Design review of a minibinder against a lanthionine synthetase C-like protein

The binder covers a largely hydrophobic surface on a lanthionine synthetase C-like protein from Echinicola. Helices supply most of its aromatic and aliphatic side chains, loops supply the rest, and one end is more polar. All structures and outcomes here reflect a computer model's reading of the interface, and none is a measurement.

Target sequence: MINYLHLNFYFSDHLGLIDGKSSTVIYFSVIKNEFYSEEISFLFLEELLGQINQGVSLNYGNGMAGIGSLINYLHQKDLLAESPFELFSVPEDTLLKVLFGARCHEITLSQGLPGIGMYFLFRLKDKGLPEDSFQAMRYKEAIIATIDQLDHLLKTKSTGELDQYDLSIWHGWSGIYLYLLQVGQLGYIKERILGMAHQIRQMMIGRYLKSIS

Starting binder, 65 residues: SLFLFLFFFGFFLDFLKEEDEELYEEASDEFSDVLSDSDDDDIEEKLKKVFKKYFIIFIIKEEKQ

Modelled complex:
Amino acid sequence: MINYLHLNFYFSDHLGLIDGKSSTVIYFSVIKNEFYSEEISFLFLEELLGQINQGVSLNYGNGMAGIGSLINYLHQKDLLAESPFELFSVPEDTLLKVLFGARCHEITLSQGLPGIGMYFLFRLKDKGLPEDSFQAMRYKEAIIATIDQLDHLLKTKSTGELDQYDLSIWHGWSGIYLYLLQVGQLGYIKERILGMAHQIRQMMIGRYLKSIS
Amino acid sequence: SLFLFLFFFGFFLDFLKEEDEELYEEASDEFSDVLSDSDDDDIEEKLKKVFKKYFIIFIIKEEKQ
């Protein structure tokens, strides 16, 4: 509650920081400012959906997974009347095809499997989605697939490859770990999640200790 | 993107509230202090520093078992 109010206050005070160059920046201002009308929110959403039609990537940081997550968040907060499934069905099918085709080899939140998984976590929290529905089961399978593929990549990458990741959310261990915490809250595959979390904590602590020595 | 950073920061704070209320209160207070400076051009950078500080503290505490 308090964090939500502070975020809305922040964006209300910084309306002048909205520029026309980034639809993501515009969406942050619209979402965080409860003073915007539903009509204005639809206008910014239409611009964002137009960017999908321009052939954006699949990733979370600047692509379909991130845009889809935003749409689901807006619906969860009652800022969108229509179901995210109706607005994002074709990109969602593309995300599923890439995931089950084992084509994603990136482990970061911005560019890889955790970002794709975040989209499906947002879909599971959709208020119009029955928990025991076929669609909910499909999204759970997608999340498990991201965990299985991520675990495999963590075990097969060399020490040198793993040393490239920093502690940031977008390009480092923090984003991967936060994804695991959110999947762990679902209550299934918990032993796999705990093992992966331990491995990632060791990577993070090691990197942090080197940064201060 | 800033929205996605703030979402994960907010998620972390909500998670802390259930897991370590004392650490949550420290992190939430510092987060609120950064937000109360509404004319600061480097608010995003300050928020990232607050997140990194408390996330590392949490990670170290979790590894203690």
């Amino acid at each position: 509650m308090i964090n939500y109010l502070h975020l809305n206050f922040y964006f209300s005070d910084h309306l002048g920081l909205i520029d026309g160059k980034s639809s993501t920046v515009i969406y942050f201002s619209v979402i965080k400012n409860e003073f915007y009308s539903e009509e204005i929110s639809f206008l910014f959403l239409e611009e964002l959906l137009g960017q999908i039609n321009q052939g954006v990537s699949l990733n979370y940081g600047n692509g379909m997974a991130g845009i889809g997550s935003l749409i689901n968040y807006l619906h969860q907060k009652d800022l969108l009347a229509e179901s995210p499934f109706e607005l994002f069905s074709v990109p969602e099918d593309t995300l599923l095809k890439v995931l089950f085709g084992a084509r994603c080899h990136e482990i970061t939140l911005s560019q890889g499997l955790p970002g794709i998984g975040m989209y499906f976590l947002f879909r599971l929290k959709d208020k119009g989605l029955p928990e025991d529905s076929f669609q909910a089961m499909r999204y759970k399978e997608a999340i498990i697939a991201t965990i299985d593929q991520l675990d495999h990549l963590l075990k097969t990458k060399s020490t040198g490859e793993l040393d490239q990741y920093d502690l940031s959310i977008w390009h480092g261990w923090s984003g991967i770990y936060l994804y695991l915490l959110q999947v762990g809250q679902l209550g299934y595959i918990k032993e796999r999640i705990l093992g992966m979390a331990h491995q990632i904590r060791q990577m993070m602590i090691g990197r942090y200790l080197k940064s201060i020595s | 993107s800033l929205f996605l950073f703030l979402f994960f920061f907010g998620f972390f704070l909500d998670f802390l509230k259930e897991e370590d209320e004392e650490l949550y209160e420290e992190a939430s207070d510092e987060f609120s202090d950064v937000l109360s400076d509404s004319d600061d051009d480097d608010i995003e950078e300050k928020l990232k520093k607050v997140f990194k500080k408390y996330f590392i503290i949490f990670i170290i505490k979790e590894e203690k078992q």

The binder starts with its phenylalanine-rich first helix and its third helix against the target. Each step makes one or more swaps in the parent sequence, the best binder so far, and is compared with it.

The first step puts isoleucine in place of Phe8, tyrosine in place of Leu35 and methionine in place of Phe58, and it ranks worse. In the parent, Phe8 lies among the target's Tyr60, Leu109, Met118, Ile169 and Leu178, a hollow that isoleucine may underfill. The variant has no reliable pose, however, and no swap can be singled out.

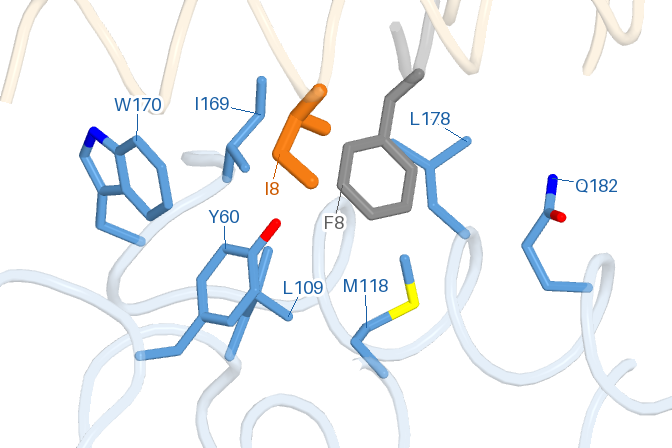
Isoleucine in place of Phe8 near target Tyr60, Met118 and Leu178, with old side chains gray, new ones orange and target residues blue. Each close-up shows one of several predicted models, with close polar atoms joined by dashes; the discussion ignores those that don't recur across predictions.

Serine in place of Phe7, alone, gives a poorer predicted binder. The ring rests on target Tyr73, Met118 and Phe122. A small polar side chain probably leaves that greasy patch uncovered, though the model cannot place this variant with confidence.

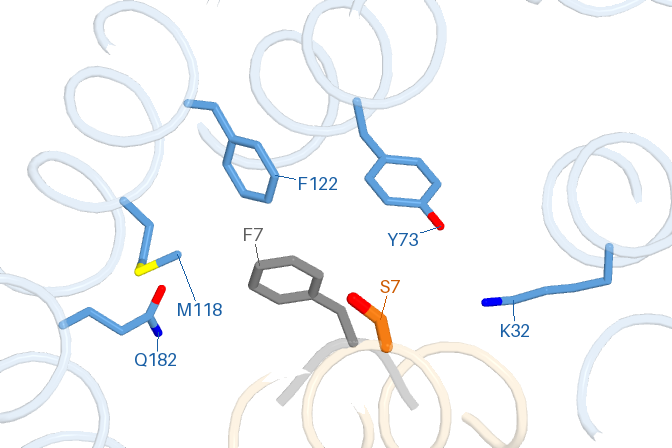
Serine in place of Phe7, overlaid on the parent's pose, near target Tyr73, Met118 and Phe122.

With arginine in place of Leu13, histidine in place of Asp14 and valine in place of Phe58, the design ranks far worse. The first two positions have no consistent target contact, and Phe58 only grazes target Tyr177. The old contacts do not explain the drop, and the new pose is uncertain.

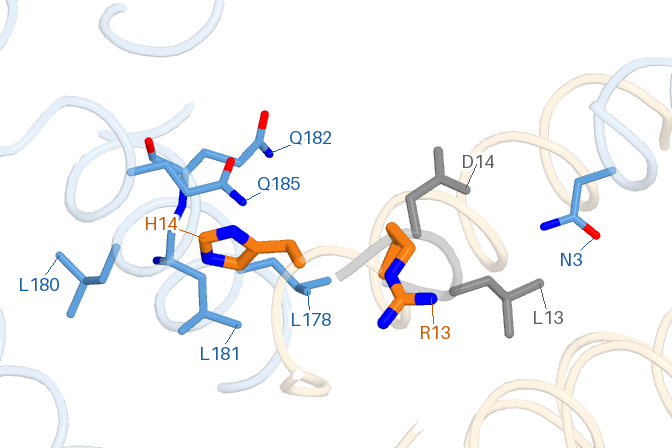
Arginine in place of Leu13 and histidine in place of Asp14, overlaid on the parent's pose, near target Leu181, Gln182 and Gln185.

The next step combines glutamine in place of Phe3, tyrosine in place of Leu6, leucine in place of Phe31 and valine in place of Phe58. It is a far poorer predicted binder. Phe3 covers target Leu70 and Tyr73, while Leu6 meets target Leu7 and Phe11. Added polarity may suit neither spot, but no trustworthy pose emerges to check this.

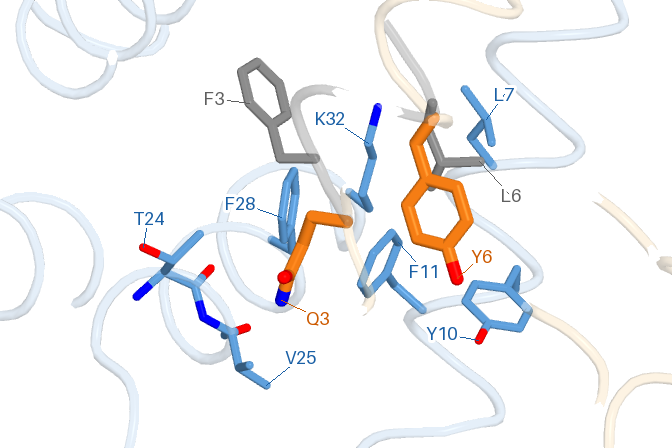
Glutamine in place of Phe3 and tyrosine in place of Leu6, overlaid on the parent's pose, near target Leu7, Phe11 and Phe28.

Valine in place of Leu2, histidine in place of Phe12, valine in place of Ile59 and phenylalanine in place of Glu62 together rank far worse. The parent's Leu2 touches target Phe11, Phe12 touches target Leu178, and Ile59 sits among target Tyr177, Arg201, Met204 and Ile205. Lost hydrophobic contact is plausible, but the variant's placement is unresolved.

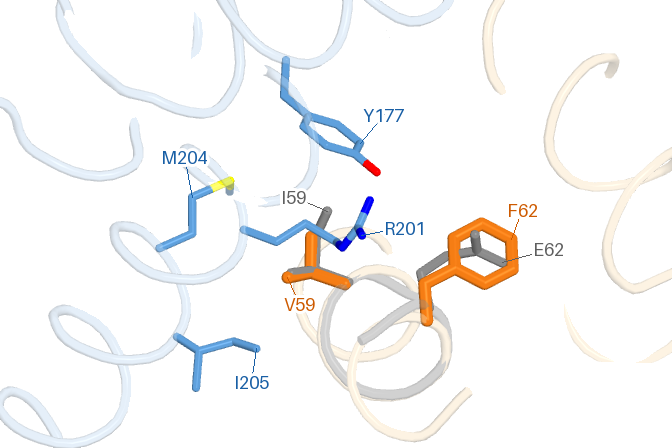
Valine in place of Ile59 and phenylalanine in place of Glu62, overlaid on the parent's pose, near target Tyr177, Arg201 and Ile205.

Histidine in place of Phe3, tyrosine in place of Leu4 and threonine in place of Glu63 make a far poorer predicted binder. Glu63 forms a salt bridge with target Arg201 and hydrogen bonds to target His198 and Gln202, which short, neutral threonine is unlikely to reproduce. The other swaps alter hydrophobic contacts too, and without a dependable pose the cause stays open.

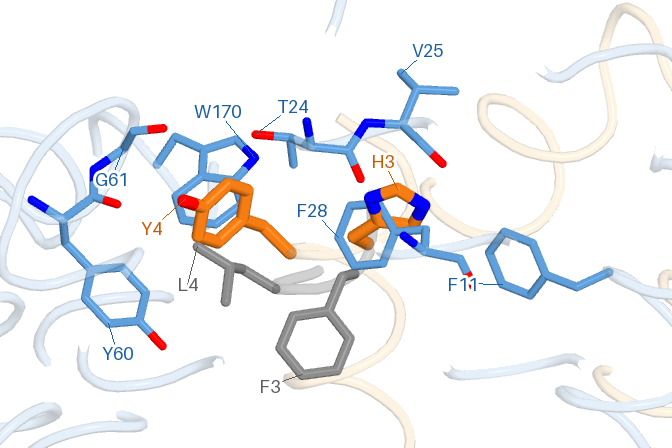
Histidine in place of Phe3 and tyrosine in place of Leu4, overlaid on the parent's pose, near target Phe28, Tyr60 and Trp170.

A step with methionine in place of Phe3, valine in place of Phe11, tyrosine in place of Leu35 and threonine in place of Ile43 ranks worse. The binder's Phe11 spans target Leu178, Leu181, Gln182 and Gln185, perhaps too far for valine to reach. This pose is also in doubt.

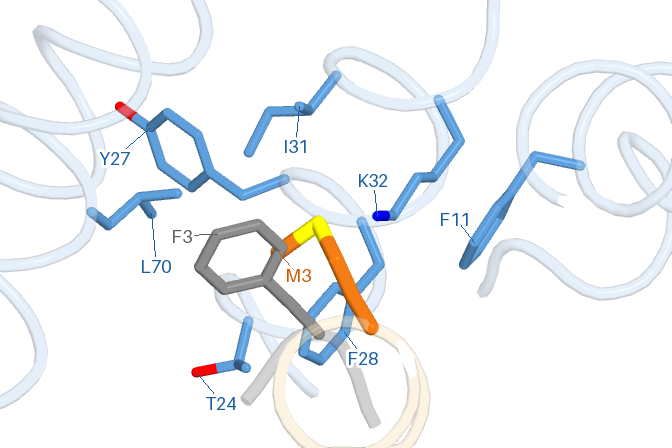
Methionine in place of Phe3, overlaid on the parent's pose, near target Tyr27, Phe28 and Leu70.

Methionine in place of Leu2, arginine in place of Leu4, aspartate in place of Phe11 and isoleucine in place of Phe55 yield a poorer predicted binder. Charges now occupy position 4, which lay against target Tyr60 and Trp170, and position 11, which lay against target leucines. Burying them would be costly, although no firm pose shows where they end up.

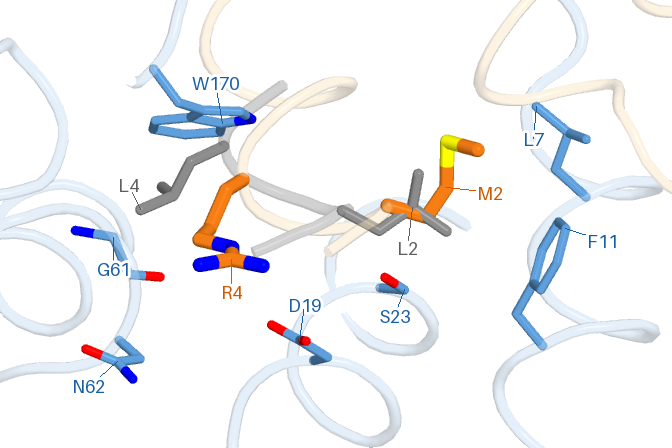
Arginine in place of Leu4 and methionine in place of Leu2 near target Leu7, Phe11 and Trp170.

Isoleucine in place of Phe55, on its own, ranks far better. The phenylalanine touches target Ser174, Tyr177, Leu178 and Met204, whereas isoleucine keeps only Tyr177, and the binder shifts. A smaller hydrophobic side chain may let the third helix seat more comfortably. The result also suggests that the previous step's loss comes from its other swaps. This design becomes the parent sequence.

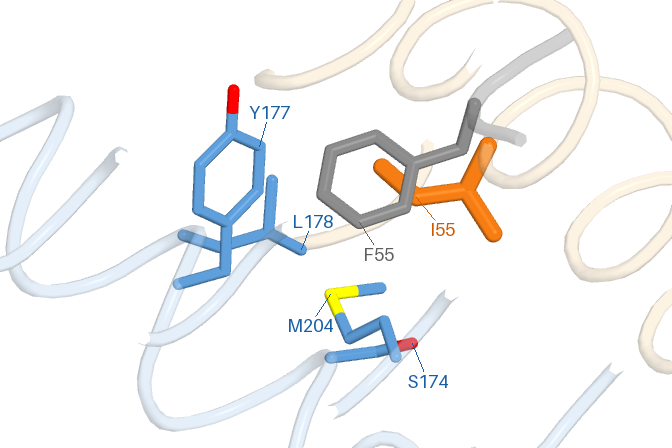
Isoleucine in place of Phe55 near target Ser174, Tyr177, Leu178 and Met204.

Valine in place of Phe15, histidine in place of Lys48 and valine in place of Lys52 produce a better predicted binder. The lysines made little or no contact. Now His48 hydrogen bonds to the backbone of target Ile169 and leans on Ile169 and Trp170, while Val52 covers target Leu167, Ser168 and Ile169. Val15 lets go of target Leu181, and as the pose moves, the backbone of Leu4 gains a hydrogen bond to target Ser69. A closer grip on the target's Ile169 loop is a likely benefit, though no swap is isolated. All three are carried forward.

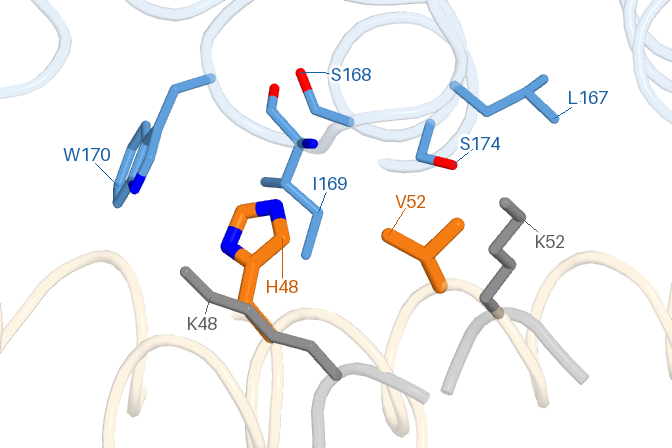
Histidine in place of Lys48 and valine in place of Lys52 near target Leu167, Ile169 and Trp170.

The design with tyrosine in place of Phe3, isoleucine in place of Leu4, asparagine in place of Leu6 and alanine in place of Asp14 ranks far worse. Tyr3 gains a hydrogen bond to the backbone of target Gly66 but leaves Phe44, and Ile4's backbone trades target Ser69 for Tyr60. Asn6 loses the leucine's hold on target Tyr27, Val30 and Ile31. The new hydrogen bonds apparently fail to repay the lost packing.

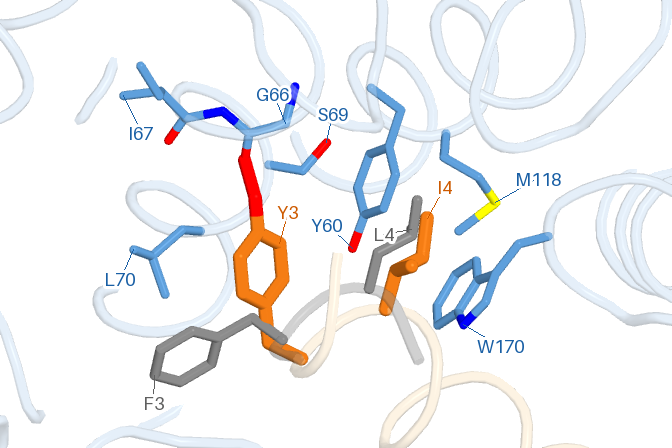
Tyrosine in place of Phe3 and isoleucine in place of Leu4 near target Tyr60, Gly66, Ser69 and Leu70.

Tyrosine in place of Phe8, tyrosine in place of Phe51 and methionine in place of Ile56 give a far poorer predicted binder. Each keeps its old neighbors, and they add target Gly175, Ser174 and Ile205 respectively. Neither new hydroxyl finds a hydrogen bond on the target, however, and the shifted pose pulls Leu4 off target Ala65, Ser69 and Phe122. Burying unpaired hydroxyls may be part of the cost.

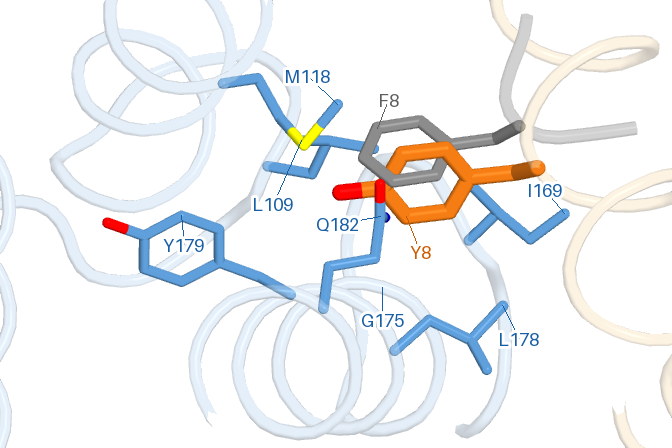
Tyrosine in place of Phe8 near target Leu109, Met118, Gly175 and Leu178.

Leucine in place of Phe7, leucine in place of Phe11 and asparagine in place of His48 rank far worse. Leu7 gives up target Met118 and Gln182 while gaining Tyr73, and Leu11 retains only target Gln182. Asn48 preserves the hydrogen bond to target Ile169 but not the packing on Ile169 and Trp170. Removing these rings together probably leaves too little surface covered.

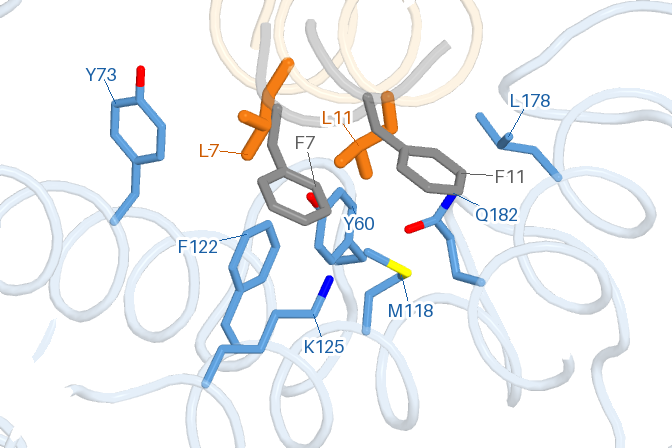
Leucine in place of both Phe7 and Phe11 near target Tyr73, Met118, Phe122 and Gln182.

Asparagine in place of Leu4, with nothing else changed, is a poorer predicted binder. It hydrogen bonds to target Tyr60 and stays against Trp170, but loses target Gly61, Ala65, Ser69 and Phe122. In the altered pose, Leu6 also leaves target Tyr27. The site seems to prefer a nonpolar side chain to an amide, even one with a partner.

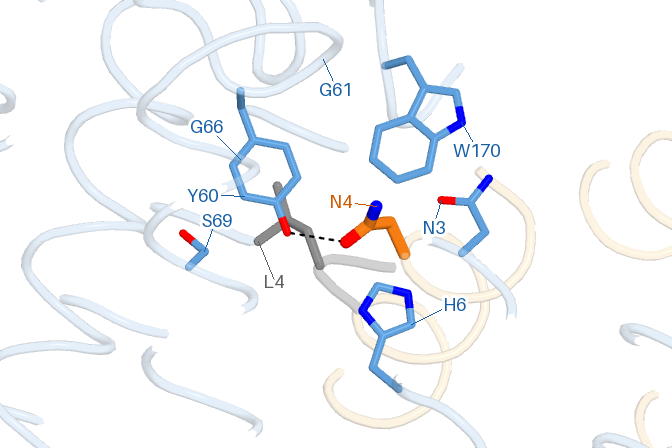
Asparagine in place of Leu4 near target Tyr60, Gly61, Ser69 and Trp170.

Proline in place of Phe3, tyrosine in place of Phe8, leucine in place of Phe11 and valine in place of Ile59 rank better. Pro3, near the helix start where proline is easily tolerated, keeps target Phe44 and exchanges Leu70 for Tyr27. The pose shifts, moving Leu4 onto target Asn62, Gly66 and Ile67. This time Tyr8 hydrogen bonds to the backbone of target Gly61 and adds packing on Ile169 and Trp170. Leu11 reaches target Tyr73, Met118 and Phe122, and Val59 keeps the isoleucine's contacts. Tyr8, Leu11 and Val59 each appear in an earlier losing step, so their value probably depends on the combination and the pose it allows. All four swaps are kept.

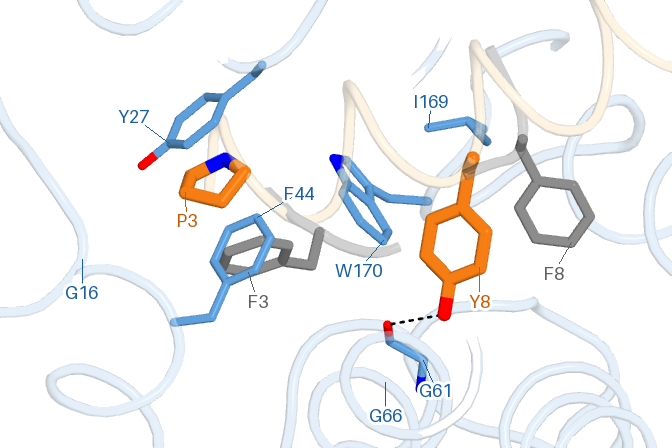
Proline in place of Phe3 and tyrosine in place of Phe8 near target Tyr27, Phe44, Gly61 and Trp170.

That design is the best overall. It ranks far better than the start, and its interface is predicted with confidence.

Final binder: SLPLFLFYFGLFLDVLKEEDEELYEEASDEFSDVLSDSDDDDIEEKLHKVFVKYIIIFVIKEEKQ

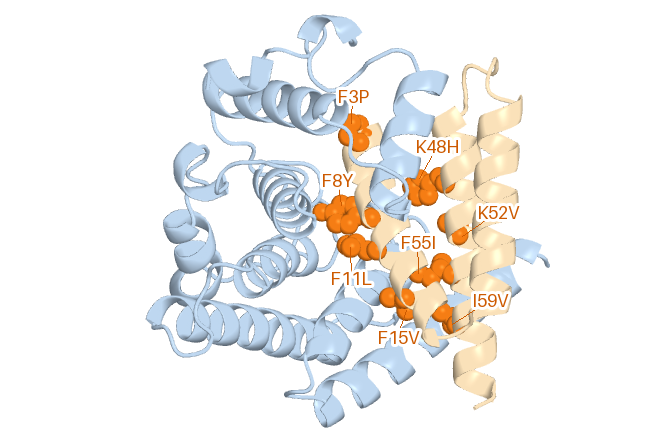
The final complex, with the target pale blue, the binder pale orange and side chains that differ from the start as orange spheres.

Along the binder's first helix, the predictions favor leucine at 4 and phenylalanine at 7, the latter against target Tyr73 and Phe122. Position 8 suits an aromatic ring between target Leu109, Met118 and Leu178, with tyrosine favored when it can pair with Gly61. Proline at 3 and leucine at 11 accompany that arrangement, while Leu6 covers target Tyr27.

Along the third helix, they favor compact hydrophobic side chains: above all isoleucine at 55 against target Tyr177, with Val52, Ile56 and Val59 nearby. His48 and Phe51 hold the target's Ile169 loop, and Glu63 supplies an acid for target Arg201, though none of these is tested alone. The clearest things to avoid are a bulky phenylalanine at 55 and small polar residues at 4 and 7. More tentatively, the predictions disfavor charges or unpaired hydroxyls within the hydrophobic surface.